Minibinder design against a YCII-related domain-containing protein

The starting design is an 88-residue helical minibinder that sits with its second and third helices against a YCII-related domain-containing protein from Solirubrobacterales. The structures and binding effects below come from prediction, not measurement, and are presumably reasonable guesses.

Target sequence: MPSFLFSFRAPRDYAPTADTRADWNGFFQGLSPHLEDIGNPIFSRQSVGETGGATVLGGYTLINAGSLEEARELAAGCPLVTRGGGVEIGEITPLSEMPGATRAGSQTTTA

Starting binder: MSKLEEVEMQLEILKGNSEYLKQFAKSIQIHINWLKSQLKKGKISEKELKERLKDKVEYEVKMAKEHNVDFNEDLKKVLKAAEKFVNS

Co-folded model of the target and the binder:
């Protein structure tokens, strides 16, 4: 089953509250059957090159889904979507399935 | 703000922080459920489960401190506000 990276993009002024905690818990509970790696929050960050925008990297999760469309539907429940942030979704290509050299370097997050 | 309204305000703060702690516990339980599933599937070791659980608990404790969530202090503030009202 394909793996997908959910890269959580938070607005720069994002401030967690009790209500946001409840929303996040509901989101992860709904993801539960799809979780490959529940992931970690990210608090320390730097950028090199063009990564900019109104949002910052706030955390990640790895999920299994049948398609990018299903992964997108699962991500739609993320609390950030209604709070000025969102989820950047990538389908992960196993190195064993790549034809020859990788065009750009990538790092697979280990559990 | 009346002294009775101050008691009501302290109760709302206590209620909000109590809800935070409820979500704190739920978040850790969701994490535990996933870790148990990964262990059963043979995708992680028991040592890795323990390490990841420790990280999760430490994170949640840090977040609670950053939000000034302290149940014992909340109880004291409610009592102090009530005493001020009663003695007015």

On binder helix 2, Y20, Q23, K26 and I30 follow a target helix carrying A18, R21, A22 and N25, while H31 and W34 meet the target loop from L35 to I38. From helix 3, R52 forms a salt bridge with target D37, and E60 forms one with target R21, which also lies near the binder's like-charged K56. Binder Y59 rests on target P41 and F43, and binder H67 hydrogen-bonds to the backbone of target P16.

All mutations are in the binder. Each mutant is built from and compared with the current lead, initially the starting design.

Mutant 1. I30→V + E60→P + M63→L. I30 lies against target N25, E60 pairs with target R21, and M63 grazes target P16. Predicted affinity decreases sharply, and no reliable pose emerges. Proline cannot keep the salt bridge and may also distort helix 3, though the other mutations could contribute.

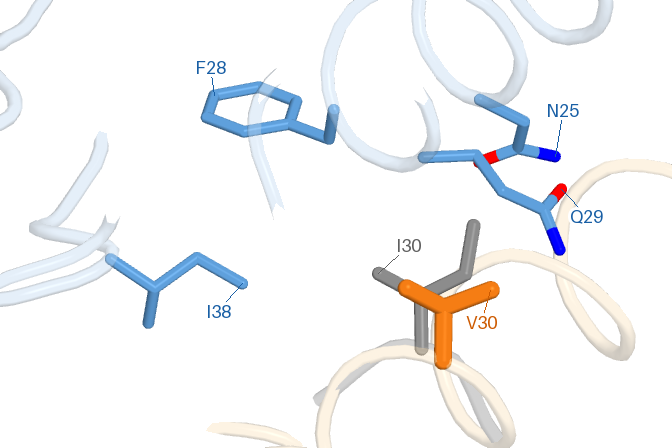
I30→V, laid onto the earlier pose near target N25, F28, Q29 and I38, with the old side chain gray, the new one orange and target residues blue. Dashes in these pictures mark polar contacts in a single prediction; the text follows the consensus of the predictions, so the two can differ.

Mutant 2. K26→I. The lysine, on helix 2, rests against target N25. This single mutation is predicted to boost binding greatly, and the mutant becomes the current lead. Isoleucine touches the same residue, so the gain probably reflects the quality of the contact: a compact nonpolar side chain may settle there more readily than a flexible, charged one.

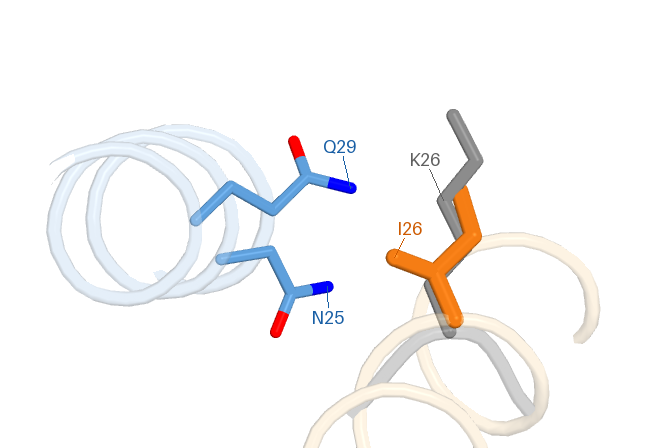
K26→I beside target N25 and Q29.

Mutant 3. E19→D + Y59→K + E60→N. E19 brushes target A22, Y59 covers target P41 and F43, and E60 bridges to target R21. The combination is predicted to diminish binding severely, leaving the binder's placement uncertain. Helix 3 gives up both an aromatic ring on a nonpolar patch and an acid facing arginine, and either loss could be responsible.

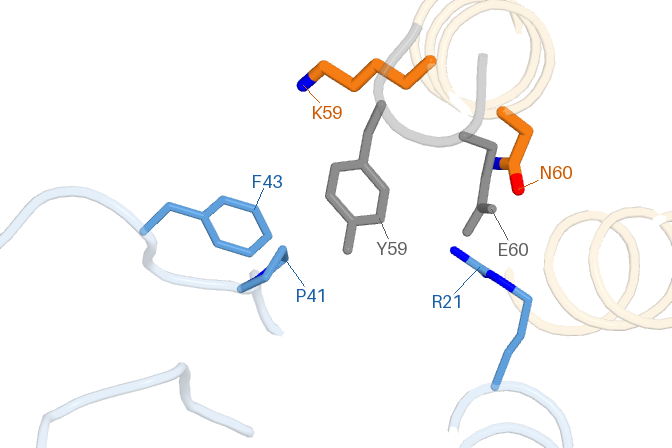
Y59→K and E60→N with target R21, P41 and F43.

Mutant 4. Y20→N + F24→K + I26→L. Y20 leans on target R21, F24 just reaches it, and I26 contacts target N25. There is a large decrease in predicted affinity. L26 keeps its partner, but N20 now touches target A18 instead, and K24 brings positive charge close to the arginine. Repulsion and lost aromatic packing are both plausible causes.

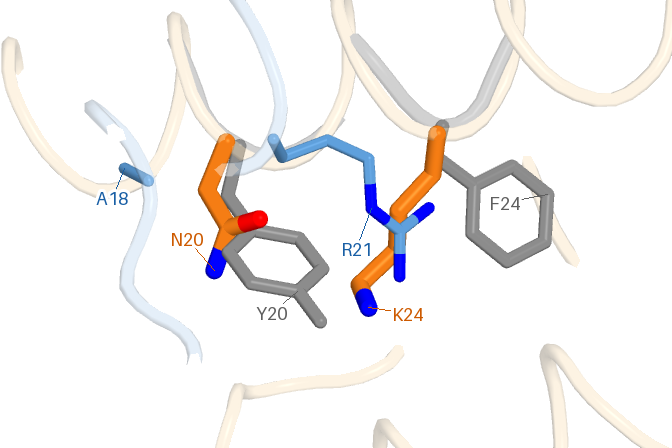
Y20→N and F24→K next to target A18 and R21.

Mutant 5. S27→D + I30→N + Q38→V. S27 lightly touches target R21 and N25, I30 sits on target N25 and Q29, and binder Q38 skims target E36. Predicted affinity decreases. D27 gains a salt bridge to target R21, N30 hydrogen-bonds to the backbone of target N25, and V38 stays marginal. However, binder Y59 loses target P41 and binder H67 loses its hydrogen bond. The new polar contacts may not repay these losses and the cost of shedding water.

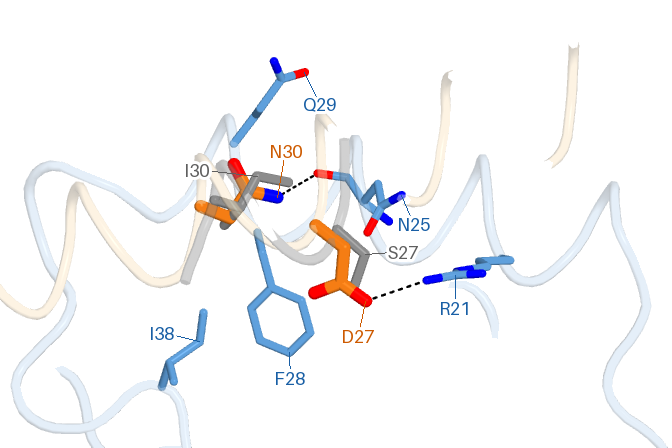
I30→N and S27→D among target R21, N25, F28, Q29 and I38.

Mutant 6. Q23→D + S27→Y + H31→M. Q23 touches target A22 and hydrogen-bonds to target N25, S27 grazes target R21 and N25, and H31 meets target I38. These mutations are predicted to diminish binding greatly, and no dependable pose is found. Aspartate may be too short to stand in for glutamine, and tyrosine may crowd the space that serine occupied.

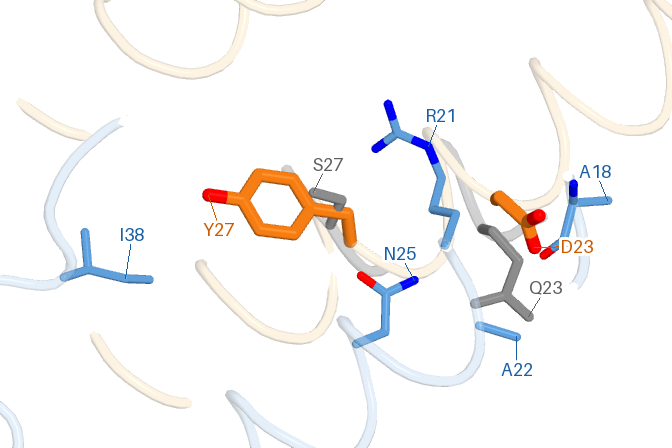
Q23→D and S27→Y with target A18, R21, A22, N25 and I38.

Mutant 7. Y20→L + Q23→Y + Y59→M. Y20 contacts target R21, Q23 bonds to target N25, and Y59 spans target P41 and F43. Predicted affinity decreases steeply. L20 and Y23 both lie against target R21, but the hydrogen bonds from position 23 are gone, and M59 reaches only target P41. General nonpolar contact seems a poor replacement for those interactions.

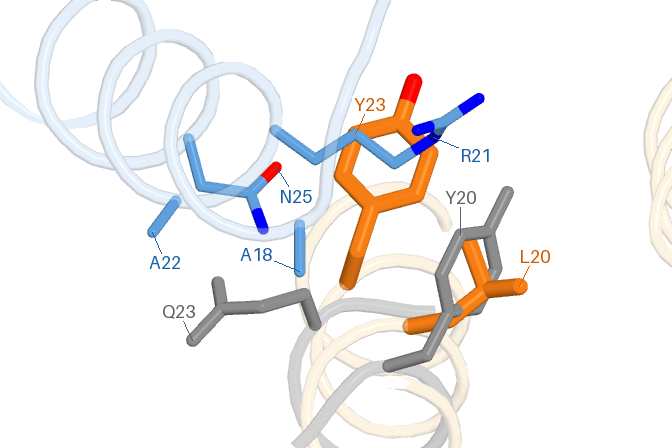
Q23→Y and Y20→L facing target A18, R21, A22 and N25.

Mutant 8. Y20→W + W34→Y + D55→G. Y20 rests on target R21, W34 lies along target L35 to I38, and D55 has no stable partner on the target. The set is predicted to boost binding and becomes the current lead. W20 spreads over target T17, A18 and R21, while Y34 gives up target E36 but hydrogen-bonds to the backbone of target I38. G55 makes no steady contact. Binder E19 and M63 also settle onto target A18 and P16, respectively. Either new ring could account for the gain.

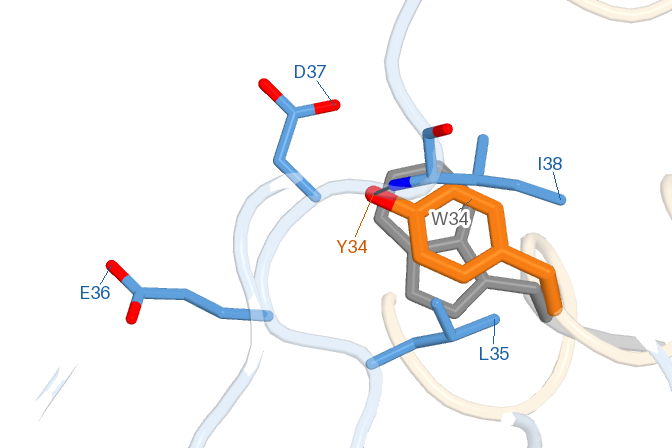
W34→Y along target L35, E36, D37 and I38.

Mutant 9. W20→Y. This reverts the tryptophan that covers target T17, A18 and R21. Predicted affinity decreases. Tyrosine keeps target A18 and R21 but misses T17, and the binder also loses the packing of E19 and M63 and the R52 salt bridge. This isolated change shows that tryptophan is favored here, probably because its larger ring reaches the loop preceding the target helix.

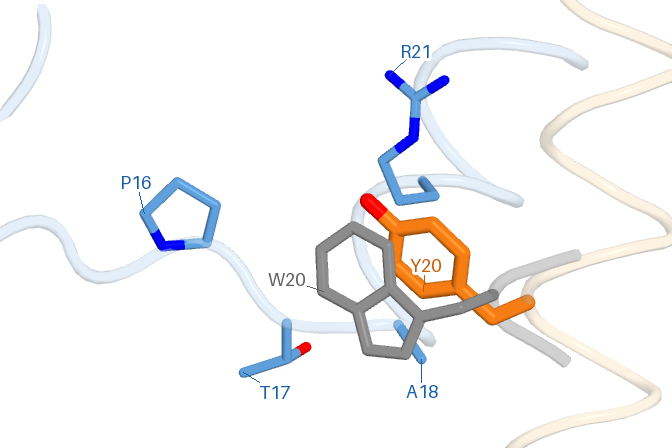
W20→Y against target P16, T17, A18 and R21.

Mutant 10. E19→F + F24→W + M63→V. E19 contacts target A18, F24 is at the edge of target R21, and M63 sits on target P16. The mutant is predicted to diminish binding considerably. F19 and W24 find no new partners, V63 loses steady contact, and the salt bridge from binder R52 disappears. The added bulk seems to buy nothing, while valine is shorter than methionine and less suited to a helix.

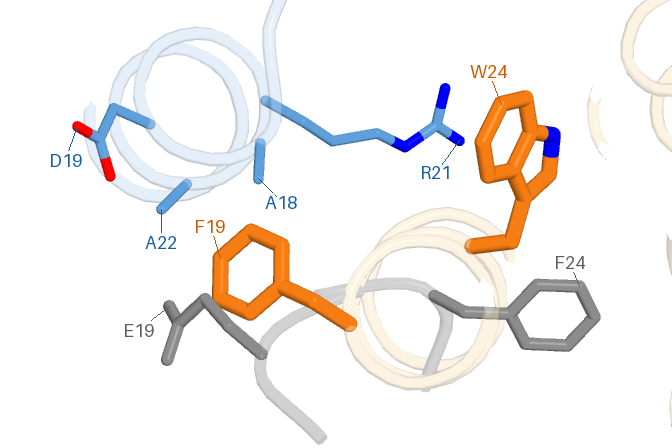
E19→F and F24→W near target A18, D19, R21 and A22.

Mutant 11. E19→A + Q23→G + S27→T. E19 touches target A18, Q23 rests on target R21 and A22 while bonding to N25, and S27 brushes target R21 and N25. The result is a decrease in predicted affinity. T27 hydrogen-bonds to both its neighbors, but A19 hardly reaches the target and G23 keeps only the backbone hydrogen bond. Contacts from binder R52, Y59 and M63 are also lost. Trimming side chains likely removes more than threonine adds.

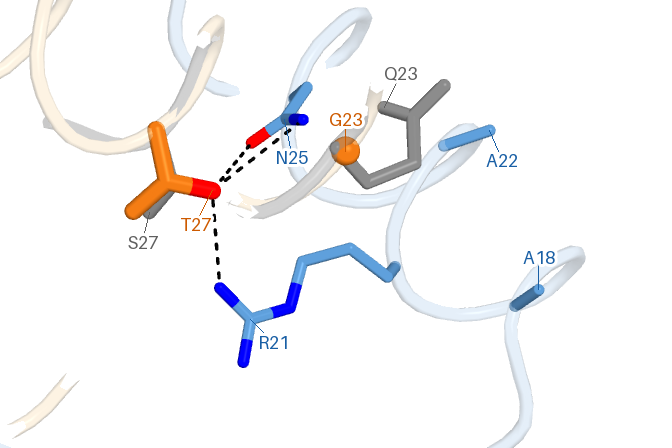
Q23→G and S27→T with target A18, R21, A22 and N25.

Mutant 12. F24→Q + L49→F + V86→A. F24 grazes target R21, while L49 on helix 3 and V86 on helix 4 have no steady target contact. Predicted affinity increases, making this the current lead. Q24 remains peripheral, and F49 and A86 stay off the interface. Binder K56 moves near target R21, the R52 salt bridge is lost, and M63 loosens from target P16, so the contacts do not explain the gain.

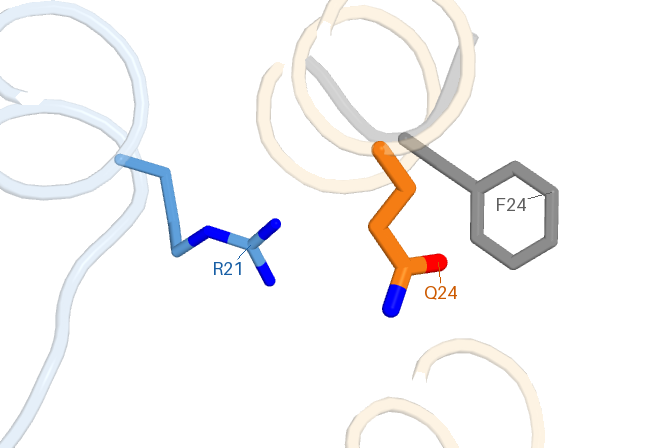
F24→Q beside target R21.

Mutant 13. E19→Q + Q24→F + E60→F. E19 lies on target A18, Q24 skims target R21, and E60 forms the salt bridge to that arginine. Together these are predicted to diminish binding drastically, with no convincing pose. Earlier leads tolerated F24, which points toward the loss of the acids, particularly the one paired with the arginine.

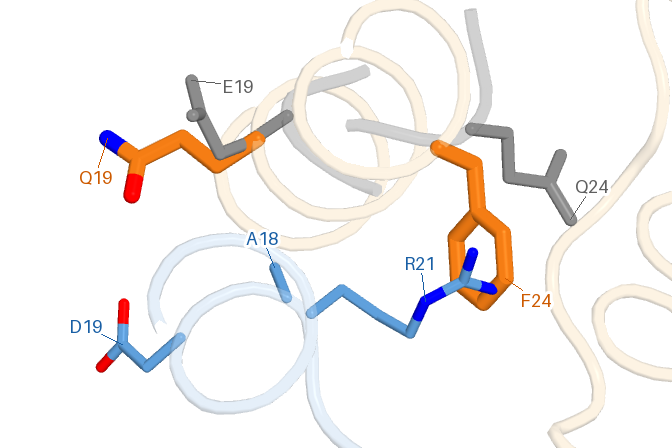
E19→Q and Q24→F, laid onto the earlier pose near target A18, D19 and R21.

Mutant 14. E19→T + Q24→R + R52→K. E19 meets target A18, Q24 borders target R21, and R52 now only brushes target D37 and I38. A major decrease in predicted affinity follows, and the pose becomes unreliable. As with lysine in mutant 4, a positive charge at position 24 may repel the target's arginine, although neither mutation is tested alone.

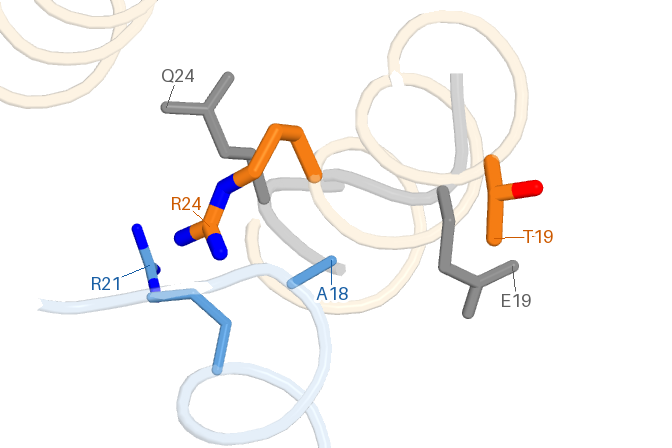
Q24→R and E19→T, laid onto the earlier pose near target A18 and R21.

Mutant 15. G16→A + I30→M + E60→M. G16, on helix 1, just touches target A18, I30 lies on target N25 and Q29, and E60 pairs with target R21. This mutant is predicted to diminish binding strongly and has no trustworthy placement. Methionine offers glutamate's reach without its charge, so the missing salt bridge is again a suspect, though poorer fit at positions 16 or 30 is possible.

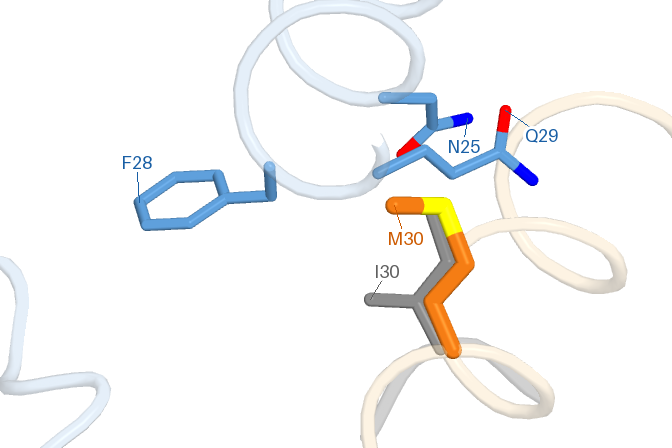
I30→M, laid onto the earlier pose beside target N25, F28 and Q29.

Mutant 16. W20→K + R52→Q + M63→A. W20 covers target P16, T17, A18 and R21, while R52 grazes target D37 and I38, and M63 grazes target P16. Predicted affinity decreases greatly. K20 scarcely reaches target A18, Q52 and A63 have no steady contact, and binder E19 loses its packing. Removal of the broad indole surface is the likeliest cause, given mutant 9.

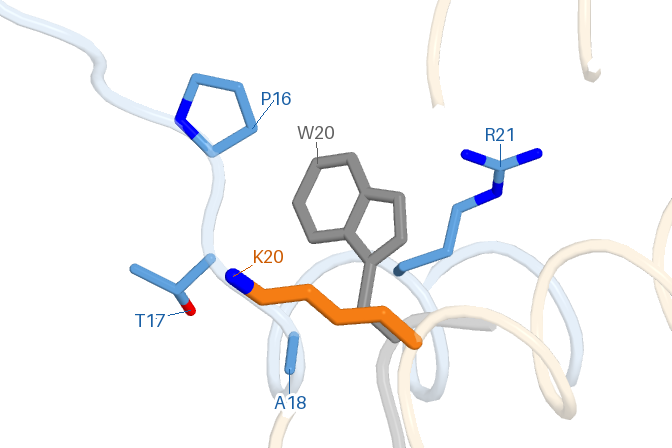
W20→K with target P16, T17, A18 and R21.

Mutant 17. S2→P + S18→D + E83→H. These positions lie in helix 1, the following loop and helix 4, and none steadily touches the target. The mutations are predicted to boost binding, and this becomes the current lead. The new residues also stay off the interface, and binder W20 loses target A18, so contacts offer no explanation. Proline and aspartate often suit helix starts, so an effect on the binder's fold is conceivable.

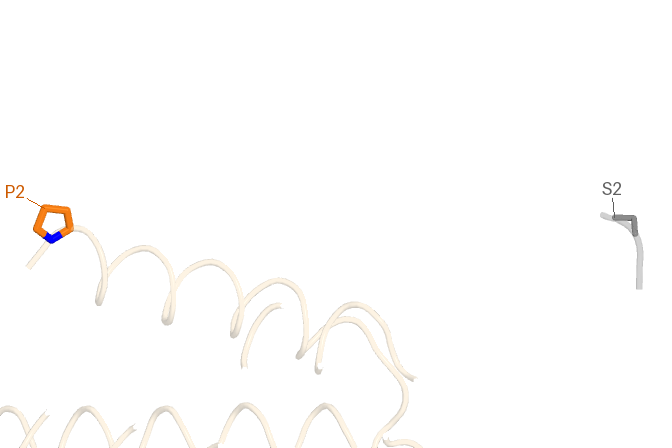
S2→P, with the old binder laid onto the new pose and no target residue close enough to draw.

Mutant 18. W20→Y + Q23→E + Q24→F. W20 rests on target P16, T17 and R21, Q23 contacts target R21, A22 and N25, and Q24 skims target R21. Predicted affinity decreases. E23 preserves glutamine's contacts and F24 packs against the arginine, but Y20 has no stable contact and binder E19 leaves target A18. Losing tryptophan probably matters, as it does in mutant 9.

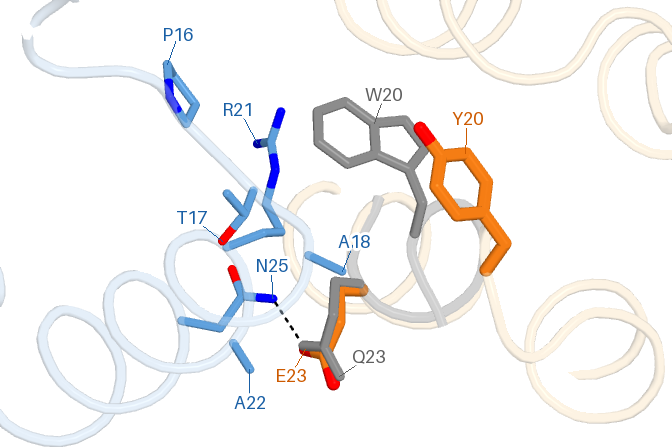
Q23→E and W20→Y facing target P16, T17, A18, R21, A22 and N25.

The best design overall is mutant 17, which carries K26→I + Y20→W + W34→Y + D55→G + F24→Q + L49→F + V86→A + S2→P + S18→D + E83→H. Its interface is modelled with confidence, and its predicted affinity is far above that of the starting design.

Final binder: MPKLEEVEMQLEILKGNDEWLKQQAISIQIHINYLKSQLKKGKISEKEFKERLKGKVEYEVKMAKEHNVDFNEDLKKVLKAAHKFANS

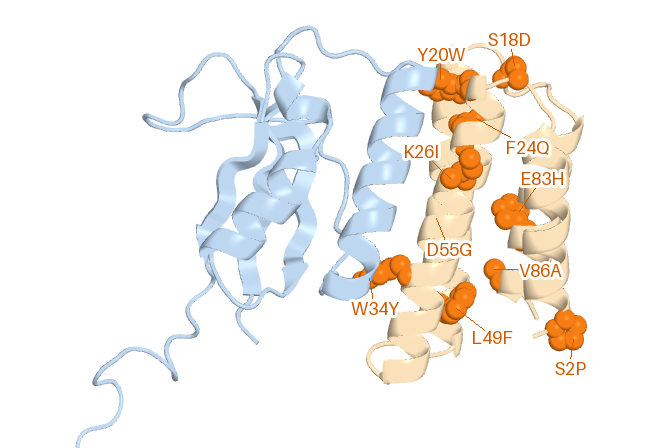
The final complex, with the target pale blue, the binder pale orange and side chains that differ from the start shown as orange spheres.

The predictions favor a binder whose helix 2 packs closely along the target helix. The clearest preferences, each tested alone, are tryptophan over tyrosine at position 20, covering target P16, T17 and R21, and isoleucine over lysine at position 26, against target N25.

The remaining evidence comes from combined mutations and is less certain. It favors glutamine at 23 to hydrogen-bond with target N25, isoleucine at 30 against target N25 and Q29, and glutamate at 19 beside target A18. Binder H31 and Y34 hold the target loop around I38. On helix 3, the predictions favor an aromatic at 59 over target P41 and F43, and glutamate at 60 opposite target R21, since every mutant lacking that acid loses a reliable pose. They argue against positive charge at 24, smaller side chains at 20, and trading established packing for extra polar contacts.